Biochemist: The target is a DUF3168 domain-containing protein from Alcaligenaceae, possibly just one domain of it: MKTRVQLYVEGVRAALRAAPGFPAKVEDSPVRAHTFVQDRVITVQPGSETVTEGATPRVNRVREIHLLVHTAGDNGLDLSESIFGAAHPIVMSFSGPGLVQVQELRTDEPRYANGDLERQVITKRYLFYYQTADDSLSE

The starting design is an 82-residue minibinder: SNAPEPLTRRQRRDAEEVLRIAGDRDAELIRLVREMISKPMTKLEQTSAVMDIIAAVKESDAFSPADKREMREYLRRILRSI

This is the structural model for those sequences.
């Protein structure tokens, strides 16, 4: 049985893959994305979560969901902007069971893998506000 | 900041629109919204209060689907602004 967060992560990956002309490969594995030979890769990964107690038997949760864009070459940062431009409306319109709202949080400073300035990783963080039962991450 | 703060003027205006739509048709929903308006809360408490009110709107039998959509839109606007 999949947790709600796993459904959201898989759902976002699927929505990006389904978008016509999406300008990056959607890679499930952060390991393959890190060691890739391609210059346009996006991964979707869960981040931290804040749990808030509600007045009901439900639990209110705010989960970071991270989009990591991997690019290479002199124009890598410009390519990252194009990839995020295509991804952002897809993420912001995403829906799923128990999902209350999606909100943009921040974009991190570019990181350069192993000191290689020709390979860049930029992370954009979203907040997924969602609810579960007290004793379940799936319901 | 972790300090309790009242809703902003815009947030309060949106919360009052929820009350206008609700009228007197669901006492628990009205209580939750009024508590959020009147009580200073931390940002985390405000987030939780709005999420609980959204759930109460969804579960209520007192409103049309159109009224529920309108209330949820105001509530989502508050949530985005926290």

Where do they meet?

Structural biologist: Mostly along the target's strands. In binder helix 3, Ser48 and Asp52 hydrogen-bond to target Asn60 and to the backbones of target Glu53 and Ala55, respectively. Binder Glu59 forms a salt bridge with target Arg58. Binder Leu44 rests on target Thr52, binder Ile54 on target Val100, and binder Thr47 and Met51 on target Tyr129. From helix 4, Arg76 and Leu79 reach target Gln101. All structures and outcomes here are computed, with no binding measured.

Biochemist: What does D52M/E59H do to the binder?

Structural biologist: The modelled interface deteriorates sharply, and the binder cannot be placed reliably. Methionine cannot reproduce Asp52's hydrogen bonds, and histidine lacks Glu59's negative charge. Either loss could be responsible. The starting design stays.

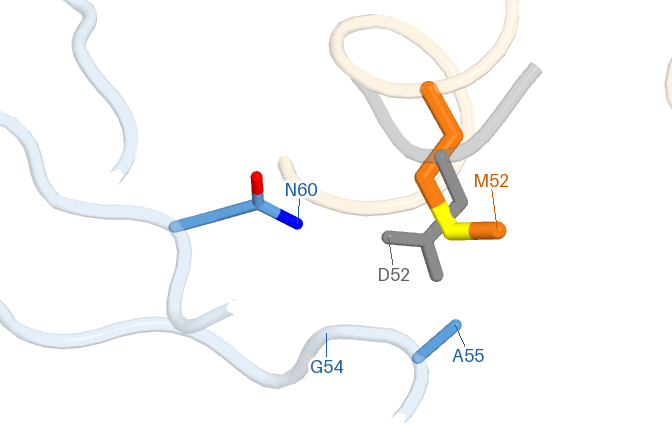
D52M near target Gly54, Ala55 and Asn60, with the old side chain gray, the new orange and target residues blue. Each close-up shows one of several predicted models, with close polar atoms joined by dashes; only those that persist from model to model count as bonds in the text.

Biochemist: And K43A/A55Y?

Structural biologist: The modelled interface improves, making this the best design so far. Binder Ala55 only grazes target Arg58 and Gln131, whereas tyrosine lies against both, perhaps offsetting the loss of Glu59's salt bridge. Binder position 43 has no lasting contact either way.

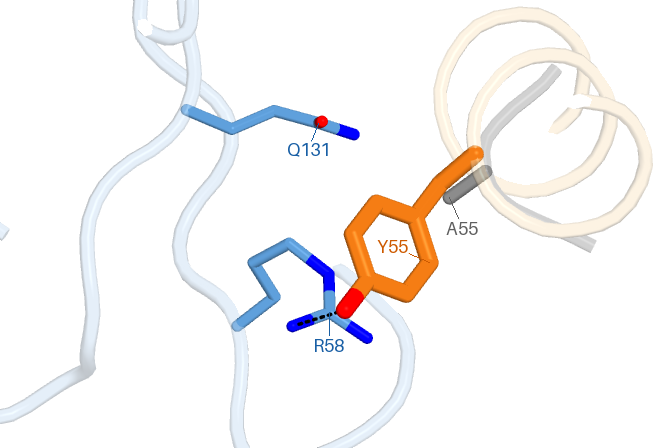
A55Y beside target Arg58 and Gln131.

Biochemist: Building on that, what about I54M/Y55A/R80A?

Structural biologist: Again the modelled interface improves, and these swaps carry forward. Binder Met54, longer and more flexible than isoleucine, touches target Gln101 as well as Val100. Restoring binder Ala55 gives up the tyrosine's packing, but Glu59's salt bridge returns. Position 80 in helix 4 remains marginal, while binder Arg72 gains hydrogen bonds to target Val100 and Gln101. No single swap can claim the credit.

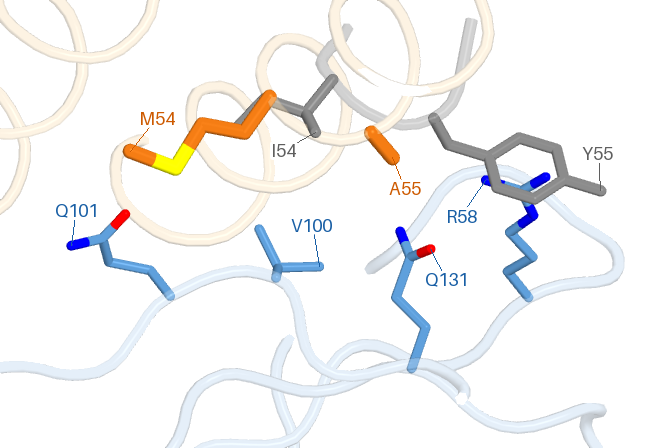
Y55A and I54M with target Arg58, Val100, Gln101 and Gln131.

Biochemist: How does A27P/R72L fare?

Structural biologist: It improves the modelled interface and becomes the best design so far. Leu72 loses the arginine's hydrogen bonds, but binder Lys58 now lies against target Val100 and bonds to the backbone of Leu99 and Val100. Possibly removing the arginine frees that spot for lysine. Position 27, in helix 2, has no stable target contact before or after.

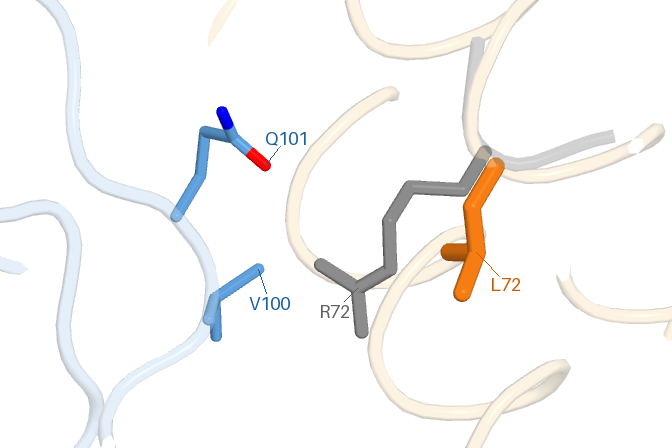
R72L with target Val100 and Gln101.

Biochemist: What happens with S48D/K58E/R76H?

Structural biologist: The modelled interface deteriorates badly, so these are dropped. Binder Glu58 loses the lysine's contacts, plausibly because a carboxylate cannot donate hydrogen bonds to backbone carbonyls. Binder Asp48 keeps target Asn60 but trades the Glu53 backbone bond for one to Thr52. Binder His76 adds a bond to target Gln101, evidently without compensating.

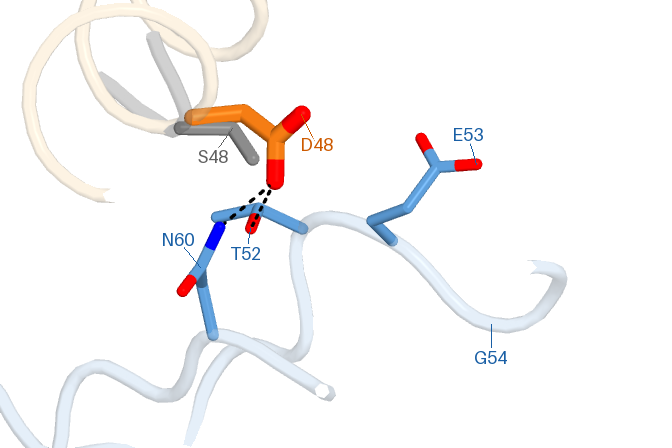
S48D among target Thr52, Glu53, Gly54 and Asn60.

Biochemist: Suppose the swaps are K58R/L79V.

Structural biologist: Conservative as they look, the modelled interface deteriorates steeply. The binder's new arginine keeps only the bond to target Val100's backbone. Binder Leu79 spans target Gln101, Gln103 and Tyr129, but the shorter valine reaches just Tyr129. Neither is kept.

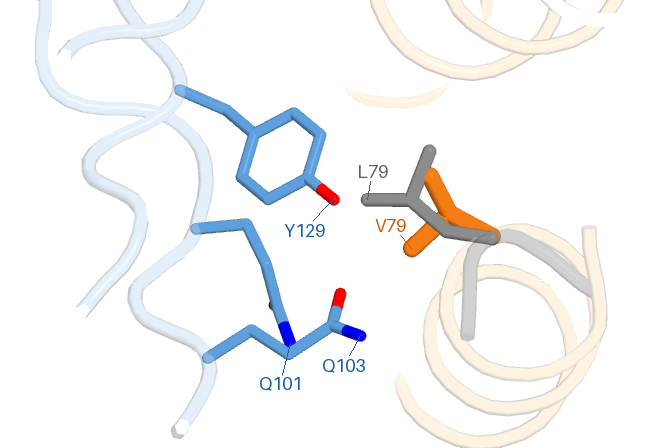
L79V facing target Gln101, Gln103 and Tyr129.

Biochemist: What about D52E/A80L?

Structural biologist: The modelled interface deteriorates greatly, and both are discarded. Binder Glu52 keeps target Asn60 and gains a salt bridge with target Arg58, but loses aspartate's bonds to target Gln131 and the Ala55 backbone. That suggests length matters here, beyond charge. Binder Leu80 settles against target Gln103, which alanine only brushes.

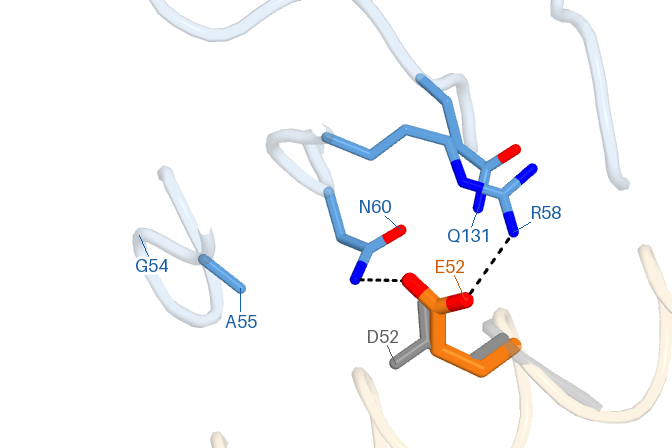
D52E with target Ala55, Arg58, Asn60 and Gln131.

Biochemist: And L44Y/L79F?

Structural biologist: This variant is set aside, as the modelled interface deteriorates severely. Binder Tyr44 loses leucine's contact with target Thr52, and binder Lys58 no longer rests on target Val100. Binder Phe79 touches the same residues as leucine, so the contacts hardly explain so large a drop.

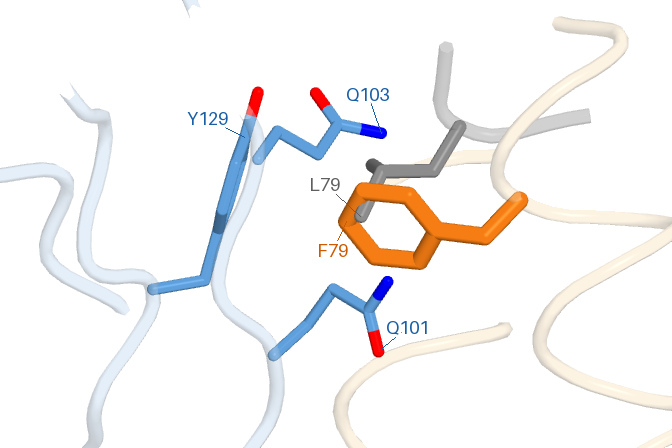
L79F against target Gln101, Gln103 and Tyr129.

Biochemist: What comes of A55H/A80Q?

Structural biologist: A large deterioration of the modelled interface, so both alanines stay. Binder His55 hydrogen-bonds to target Arg58 and Gln131, and binder Gln80 meets target Gln103. However, binder Asp52 loses target Gln131, and binder Lys58 loses its bond to target Leu99 and its packing with Val100. The new contacts may displace more useful ones.

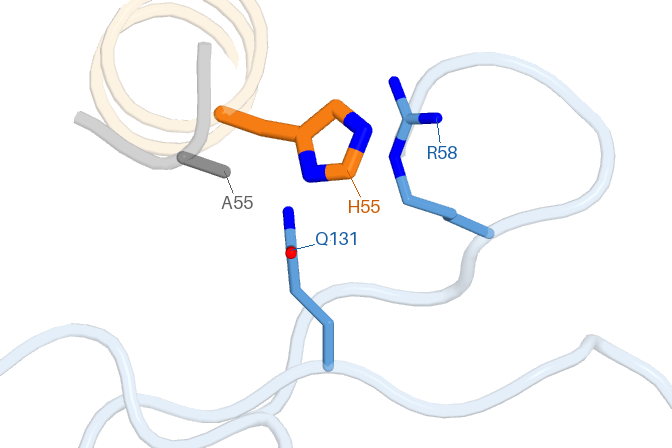
A55H beside target Arg58 and Gln131.

Biochemist: How about L44I/M54L/L79Y?

Structural biologist: The modelled interface deteriorates drastically, with no trustworthy docking, and the variant is dropped. The swaps reshape the side chains facing target Thr52, Val100 and Tyr129 all at once, so the cause cannot be singled out.

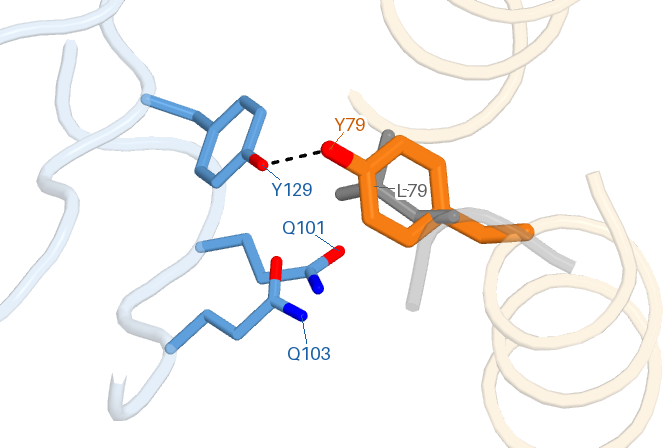
L79Y with target Gln101, Gln103 and Tyr129.

Biochemist: What does S38G/L44A do?

Structural biologist: The modelled interface is essentially unchanged, and the best design so far stands. Binder Ala44 only skims target Thr52, suggesting that leucine's packing there contributes little. Position 38, in helix 2, has no persistent target contact as serine or glycine.

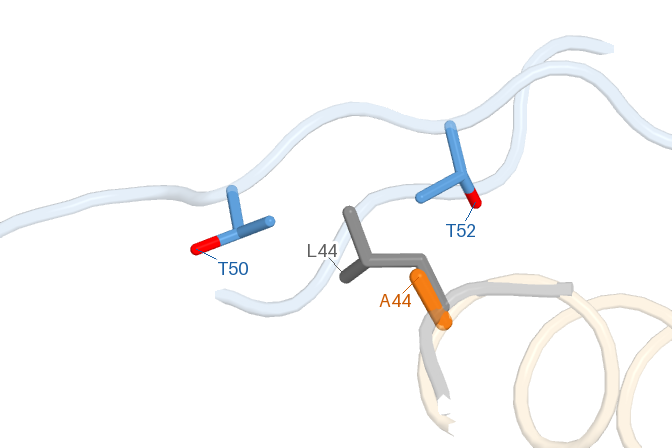
L44A near target Thr50 and Thr52.

Biochemist: And L44P/S48D/D52N?

Structural biologist: Here the modelled interface deteriorates, so none is retained. Binder Pro44 loses target Thr52 and may disturb helix 3. Binder Asp48 and Asn52 still bond to target Asn60, and Asn52 to Gln131, but their links to the backbones of target Glu53 and Ala55 disappear. Those links may help align the helix with the strand.

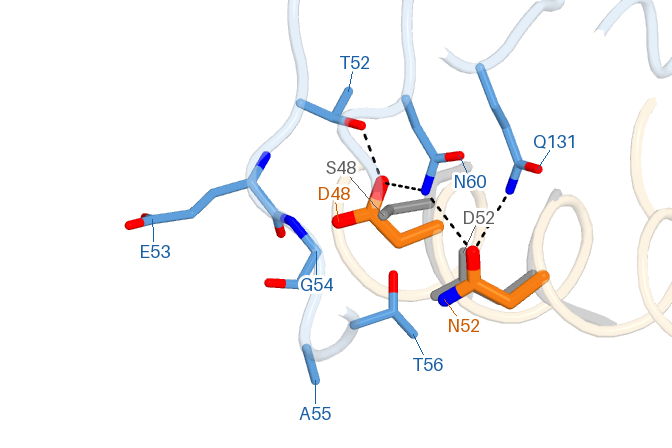
S48D and D52N with target Glu53, Ala55, Asn60 and Gln131.

Biochemist: What is the outcome for A55F/E59K?

Structural biologist: The modelled interface deteriorates, and the variant is left behind. Binder Phe55 contacts target Gly98, Val100 and Gln131, but reversing the charge at binder position 59 removes the salt bridge to target Arg58. Binder Asp52, Met54 and Lys58 also shed contacts, perhaps crowded by the ring.

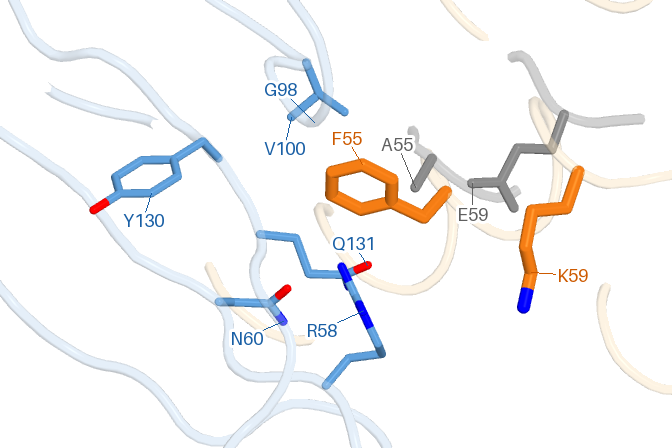
A55F and E59K with target Arg58, Gly98, Val100 and Gln131.

Biochemist: What about A55R/A80G?

Structural biologist: The modelled interface deteriorates heavily, so neither carries forward. Binder Arg55 bonds to target Gln131 but brings positive charge close to target Arg58, a likely repulsion, and binder Glu59's salt bridge goes. Binder Gly80 stays peripheral, though glycine may loosen helix 4.

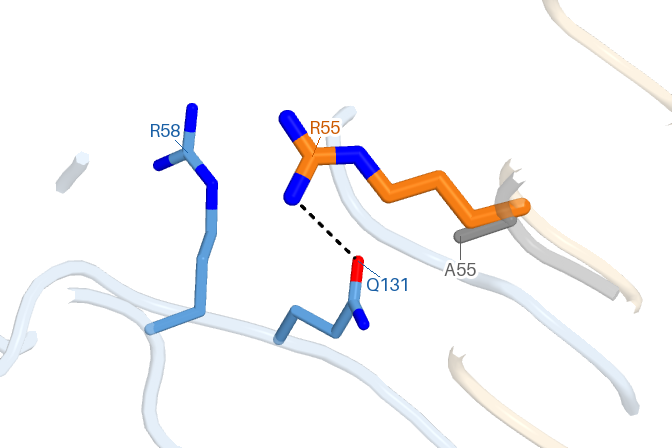
A55R next to target Arg58 and Gln131.

Biochemist: How does D52Y/E59G/A80T do?

Structural biologist: The modelled interface deteriorates dramatically, and these are dropped too. Binder Tyr52 replaces aspartate's hydrogen bonds with glancing contacts, and binder Gly59 cannot pair with target Arg58. Binder Thr80 gains packing with target Gln103, apparently too little to compensate.

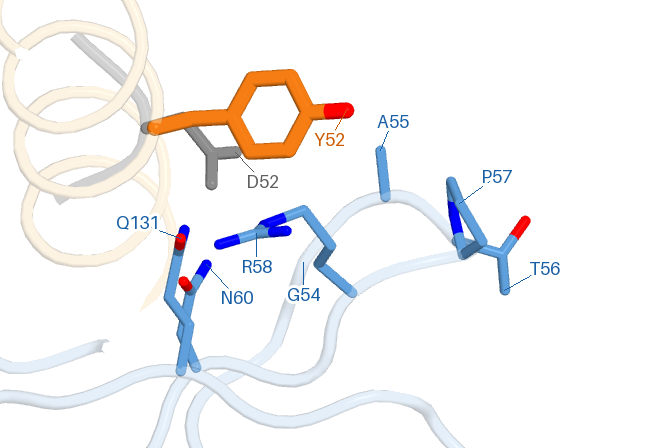
D52Y near target Thr56, Pro57, Arg58 and Gln131.

Biochemist: And D52A/L79M?

Structural biologist: The modelled interface deteriorates profoundly, leaving no dependable placement, and the variant is rejected. Alanine removes binder Asp52's hydrogen-bonding group, while methionine changes the shape facing target Tyr129. Their effects cannot be separated.

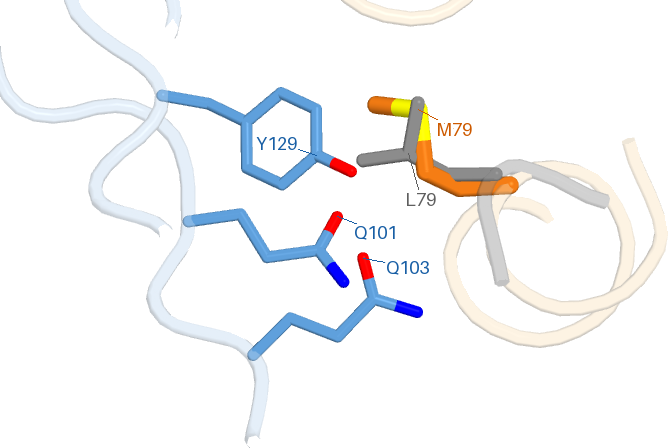
L79M with target Gln101, Gln103 and Tyr129.

Biochemist: Which design is best overall?

Structural biologist: The one carrying A27P/K43A/I54M/R72L/R80A, whose modelled interface is confidently predicted and greatly improved over the start: SNAPEPLTRRQRRDAEEVLRIAGDRDPELIRLVREMISKPMTALEQTSAVMDIMAAVKESDAFSPADKREMLEYLRRILASI

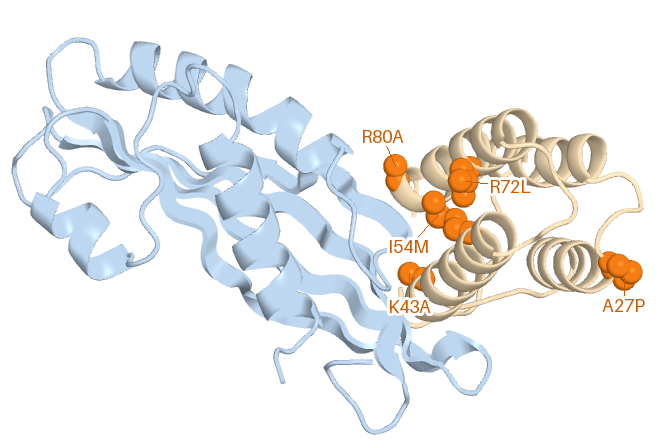
The final complex, target pale blue and binder pale orange, with side chains that differ from the start as orange spheres.

Biochemist: So what does this target want from a binder?

Structural biologist: The predictions favor short polar side chains, Ser48 and Asp52, bonding to target Asn60 and the nearby backbone. They favor hydrophobic packing from binder Thr47, Met51, Met54 and Leu79 across target Val100, Gln101 and Tyr129. Binder Lys58 suits the backbone of target Leu99 and Val100, and binder Glu59 complements target Arg58. Alanine suffices at binder positions 44, 55 and 80.

Every variant replacing binder Ser48, Asp52, Lys58, Glu59 or Leu79 fares worse, although always alongside other swaps. Bulk at binder position 55 is mixed: tyrosine appears in an improved variant, but histidine, phenylalanine and arginine do not. The predictions favor avoiding positive charge beside target Arg58, and avoiding new side-chain contacts that cost the hydrogen bonds to the target's backbone.